The target was a saccharopine dehydrogenase NADP binding domain-containing protein from Bacillales.

Target sequence, possibly a single domain: MMKQDIVVVGGYGHVGGQICKMLGDVYPGRVYAAGRRLEQAESFCQTMNGKVKPLQLTADESVDWQWLERTKLVIMCIDQESPAFARKCLMNGTHYMDISAKGSFLSQLEKLNAESCEATGVLSVGLALV

Starting nanobody (VHH), numbered sequentially along the chain: QVQLQESGGGLVQAGGSLRLSCTYSGQTSSVFLMGWFRQAPGKERETVATILLIVGLTQYADAVKGRFTISRDNAKDTVYLEMNSLKPEDTAVYYCASLTNLLRLGSFGNWGQGTQVTVSS

All structures and binding effects described here were computed, not measured.

The first variant combined S29A in CDR1 with L103M in CDR3 and ranked better than the starting design, becoming the parent. The start had no reliably modelled binding position. In the variant, binder M103 lay against target Q4, I6, Y27 and K72, while binder A29 only grazed target M22. Flexible methionine may suit that mixed polar and nonpolar patch, although neither mutation was tested alone.

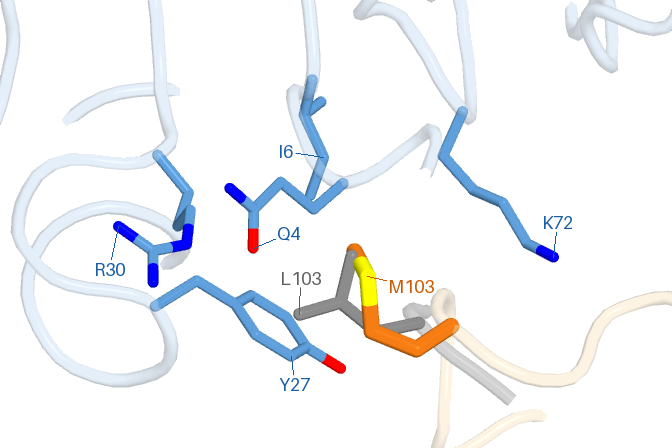
Binder L103M is shown with the old side chain in gray, the new one in orange and target Q4, I6, Y27, R30 and K72 in blue. In every panel, a dashed line is a polar contact in that particular model; some don't hold up in repeat predictions, and the text doesn't count them.

S30M with L105T gave a poorer predicted binder, and the parent was kept. Binder S30 had only brushed target M22, but binder L105 had rested on target L73, H95 and L129. The variant could not be placed with confidence. Small, polar threonine may have covered that largely hydrophobic patch less well.

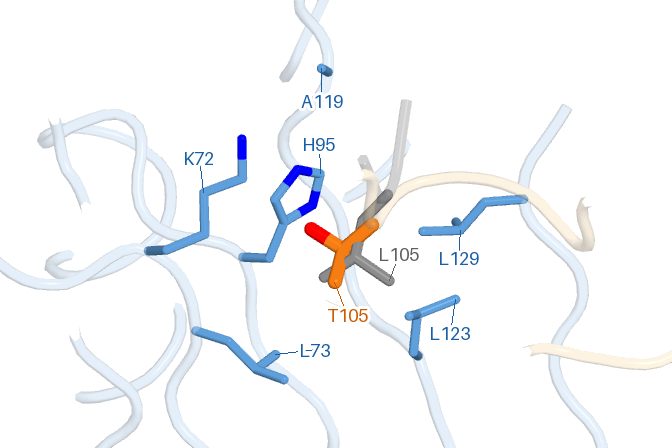
Binder L105T is shown near target L73, H95 and L129.

I54L in CDR2 left the ranking essentially unchanged and was not adopted. Isoleucine had lightly touched target Q18, I19 and M22, whereas leucine sat more closely against Q18 and M22. This helical surface apparently accepted either isomer.

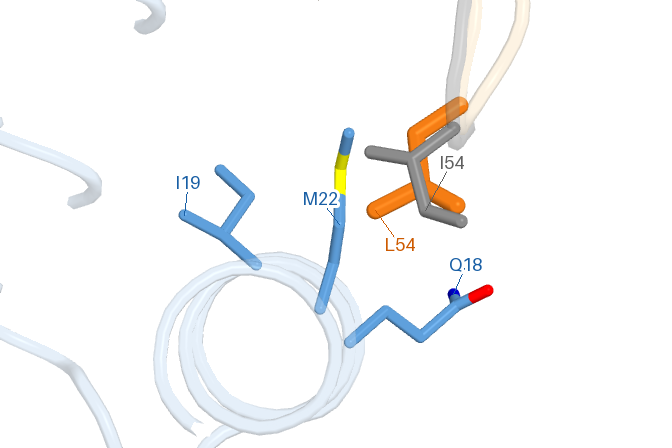
Binder I54L appears beside target Q18, I19 and M22.

The pair V55P and L99S was strongly disfavored by the calculation and was discarded. Binder V55 had packed against target V15 and Q18, and binder L99 had skimmed target M97. No dependable pose remained. Proline may have distorted CDR2, or serine may have removed hydrophobic support from CDR3.

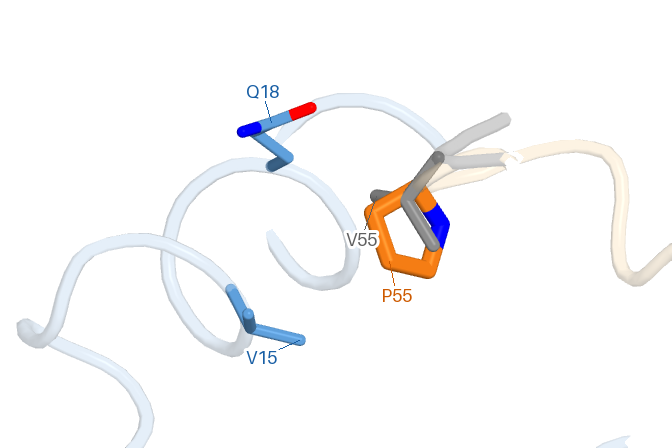
Binder V55P is drawn with target V15 and Q18.

A variant carrying A29K and L99Y ranked far worse than the parent and was dropped. Binder A29 and L99 had made only marginal contact with target M22 and M97, respectively, so lost contacts hardly explained why the binding position became uncertain. There may have been too little room for one of the larger side chains.

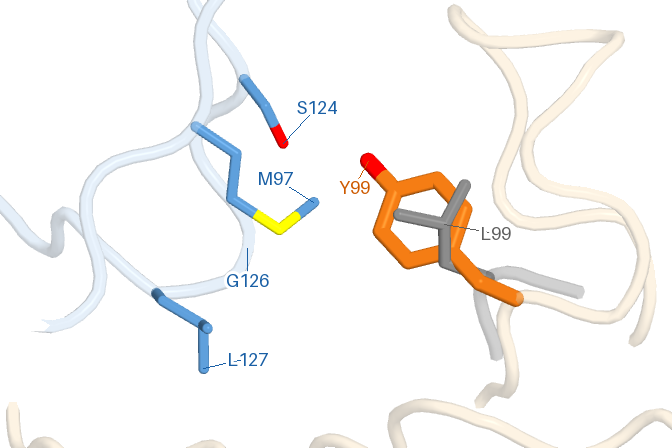
Binder L99Y is shown with target M97, S124, G126 and L127.

Together, V55A and Q59G were expected to hurt binding and were not retained. In the parent, binder V55 met target V15 and Q18, and binder Q59 met target V125. Both mutations shortened a contacting side chain, which plausibly explained why the model no longer settled on a pose.

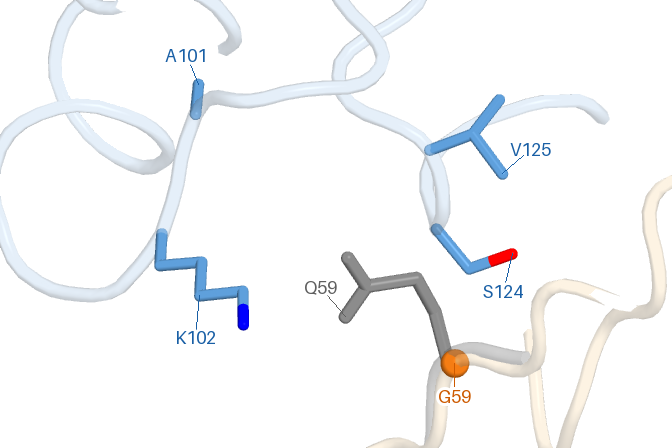
Binder Q59G, overlaid on the parent's pose, is shown near target A101, K102, S124 and V125.

With N101Q and L105Y, the modelled interface deteriorated, and the parent stood. Binder N101 had scarcely reached target Y27, while binder L105 had covered target L73, H95 and L129. The variant's placement was unreliable. Tyrosine, like threonine earlier, may have matched this patch less well than leucine, but each had come with a second mutation.

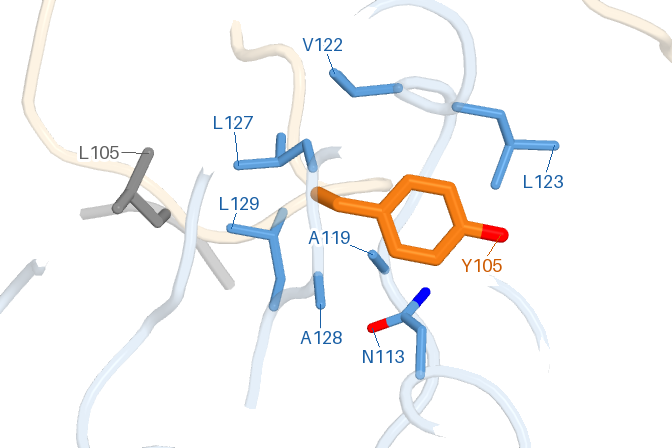
Binder L105Y is superimposed on the parent's pose beside target L123, L127, A128 and L129.

Combining L33Y with T50Q produced a much poorer predicted binder, which was set aside. Binder L33 had made no consistent target contact, and binder T50 had only brushed target V125. These sparse contacts did not account for the loss of a well-defined pose.

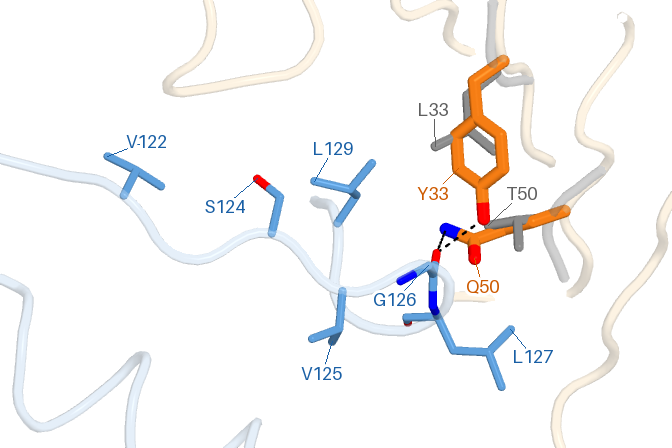
Binder L33Y and T50Q appear with target V122, S124, V125, G126, L127 and L129.

L33Y alone also ranked far worse and was rejected. The binding position was again unresolved, so this mutation sufficed for a large penalty without T50Q. Since binder L33 lacked a steady target partner in the parent, the bulkier, more polar tyrosine may have disturbed the binder's own loops or crowded the interface.

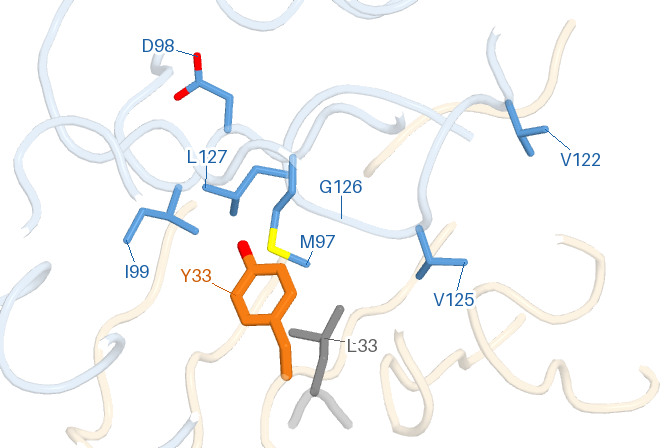
Binder L33Y is drawn near target M97, D98, I99, V125 and L127.

The calculation strongly disfavored L99D with F108Y, and neither was kept. Binder L99 had lightly touched target M97, binder F108 had no persistent contact, and the variant yielded no trustworthy pose. Serine, tyrosine and aspartate at binder position 99 had now each accompanied a large decline. This suggested a structural role for leucine, though none of those mutations was isolated.

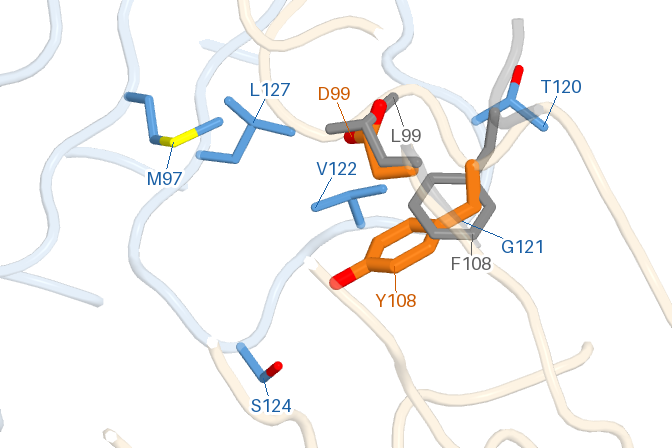
Binder L99D and F108Y, laid onto the parent's pose, are shown with target M97, V122, S124 and L127.

L102P ranked worse and was not carried forward. Binder L102 had nestled among target I6, L23, Y27 and L73, with a backbone hydrogen bond to Y27. With proline, the complex could not be modelled confidently. Proline has less reach, restricts the backbone and lacks an amide hydrogen, so it could have compromised both the packing and the bond.

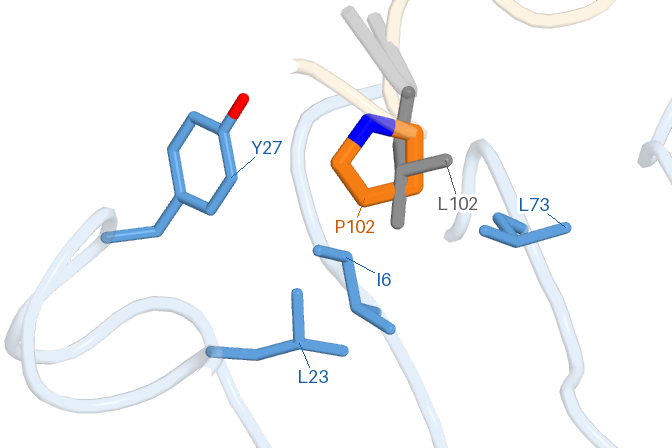
Binder L102P is shown among target I6, L23, Y27 and L73.

L57R in CDR2 gave a far better predicted binder and became the new parent. Leucine had packed against target I99. Arginine instead hydrogen-bonded to the backbone of that residue and lay against target V15, while binder F32 gained contact with target I75. Arginine's long aliphatic stem and hydrogen-donating tip probably suited a spot where hydrophobic side chains bordered accessible backbone.

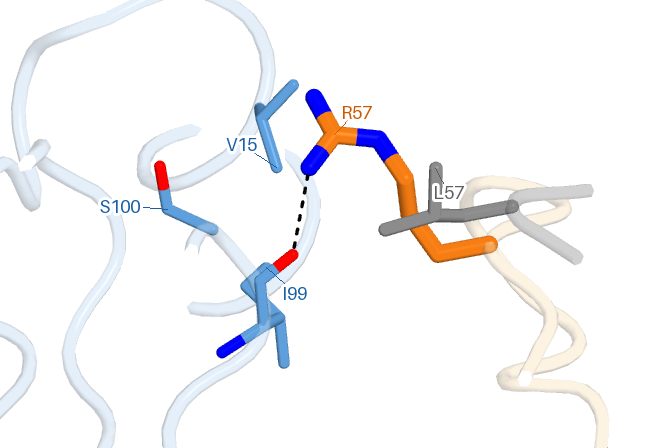
Binder L57R appears beside target V15, I99 and S100.

When I54V and L105V were introduced together, the modelled interface improved, and both passed into the parent. Binder I54 had rested on target I19, whereas V54 engaged target Q18, I19 and M22. Binder V105 preserved leucine's contacts with target L73 and H95. The smaller residue at position 54 may have let CDR2 sit more closely against the target helix.

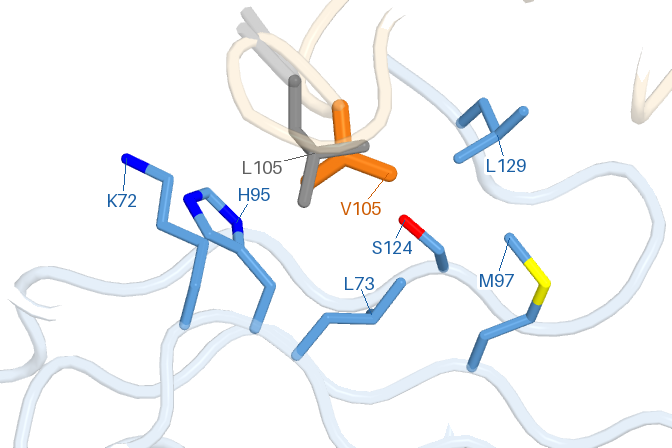
Binder L105V is drawn with target L73, H95, M97 and L129.

M34V with the reversion V105L ranked about level with the parent, which was retained. Neither residue at binder position 34 made steady target contact. Leucine at 105 met target L73 and H95 just as valine had, although binder T50 lost its contact with target L127. Position 105 thus seemed to accept either aliphatic residue, hinting that I54V mattered more in the preceding gain, but M34V confounded the comparison.

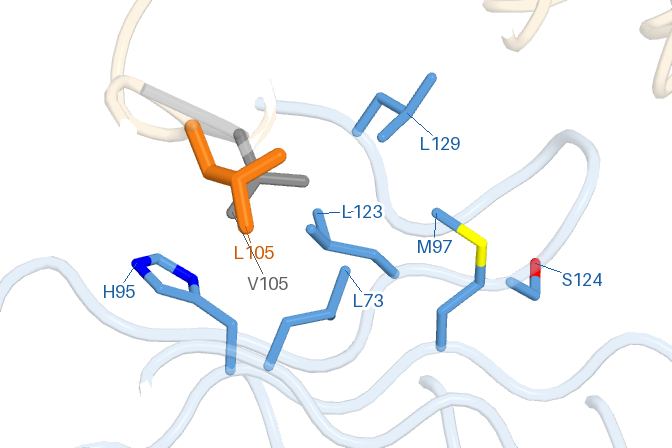
Binder V105L is shown near target L73, H95, M97 and L129.

The double mutation L102F and G106F was expected to hurt binding and was discarded. Binder F102 kept leucine's packing partners but lost the backbone hydrogen bond to target Y27, as did binder T100. Binder G106 had only grazed target V130, whereas F106 covered target L73, H95 and L129, and binder V105 lost its hold on L73 and H95. The added rings appeared to displace existing interactions.

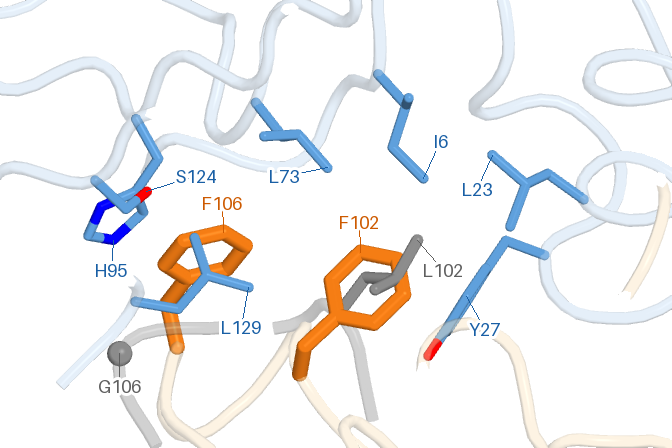
Binder L102F and G106F appear with target I6, L23, Y27, L73, H95 and L129.

S30N plus F108Y made no appreciable difference to the ranking, so the parent was unchanged. Binder S30 had leaned on target V26, while N30 touched target M22 and V26 only lightly. Either aromatic residue at binder position 108 packed against target L129. The apparent tolerance of tyrosine here pointed toward L99D as the earlier liability, although the parent had since changed.

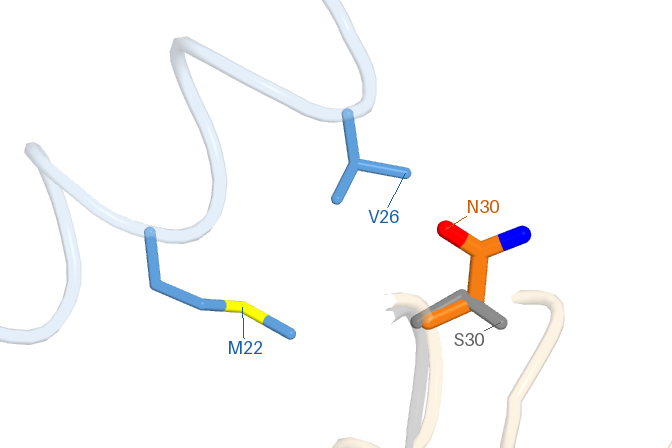
Binder S30N is drawn beside target M22 and V26.

Pairing L52M with the reversion M103L gave a poorer predicted binder that was not kept. Binder M52 maintained leucine's contacts with target I19 and I99. Binder L103 still met target Y27 and K72, but lacked methionine's contacts with target Q4 and I6 and its backbone hydrogen bond to K72. As in the first variant, the longer, unbranched methionine seemed the better fit, though an effect of L52M could not be excluded.

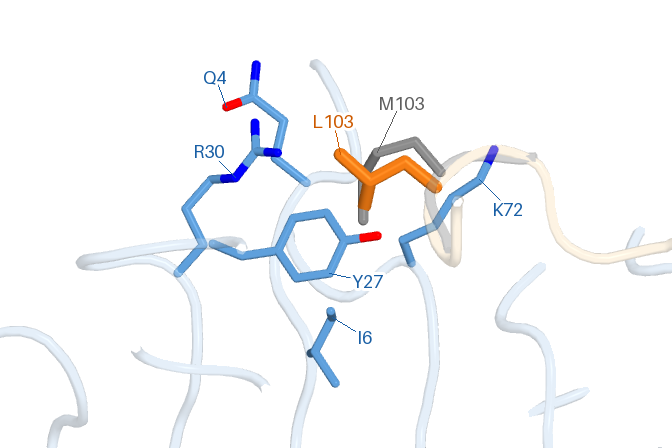
Binder M103L is shown with target Q4, I6, Y27, R30 and K72.

With L52W and N101S, the modelled interface deteriorated sharply, and the parent was retained. Binder position 101 barely reached target Y27 with either residue. Binder W52 stayed on target I99 but exchanged target I19 for M97, and the pose shifted. Binder F32 lost target I19, I75 and M97 while gaining V26. Binder T47 now met target V125, and binder Q59 hydrogen-bonded to the backbone of target D98. The large indole probably forced F32 from its hydrophobic site, a loss the new contacts did not appear to offset.

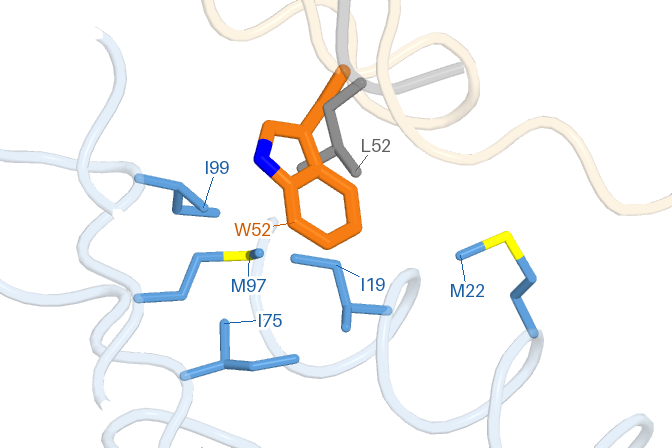
Binder L52W appears among target I19, M22, I75, M97 and I99.

The best design overall carried S29A, I54V, L57R, L103M and L105V. It ranked far better than the start, and its interface was predicted with confidence.

Final sequence: QVQLQESGGGLVQAGGSLRLSCTYSGQTASVFLMGWFRQAPGKERETVATILLVVGRTQYADAVKGRFTISRDNAKDTVYLEMNSLKPEDTAVYYCASLTNLMRVGSFGNWGQGTQVTVSS

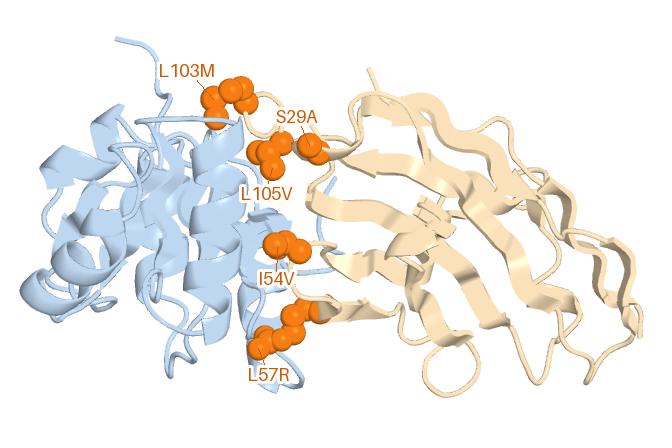
The final complex is shown with the target in pale blue, the binder in pale orange and the side chains that differ from the start as orange spheres.

Overall, the predictions favored a mostly hydrophobic binder surface supported by hydrogen bonds involving backbone atoms. Binder F32 supplied an aromatic ring against target I19, M22, L23, I75 and M97. Nearby, modest aliphatic residues at binder positions 52, 54 and 55 covered the target helix at V15, Q18, I19 and M22. The clearest single gain came from arginine at binder position 57, which reached the backbone of target I99.

In CDR3, the calculation favored leucine at 102 and methionine at 103 around target I6 and Y27, with backbone hydrogen bonds from binder T100 and L102 to target Y27 and from binder M103 to target K72. Valine or leucine at binder position 105 suited target L73 and H95, and phenylalanine or tyrosine at 108 suited target L129. Binder L33, which met target L129 in the final model, and binder L99 were best left as leucine despite their sparse early contacts.

The predictions argued most directly against tyrosine at binder position 33 and proline at 102. With less certainty, because the mutations came in pairs, they also disfavored large rings at 52, 102 and 106, threonine or tyrosine at 105, proline or alanine at 55, and glycine at 59.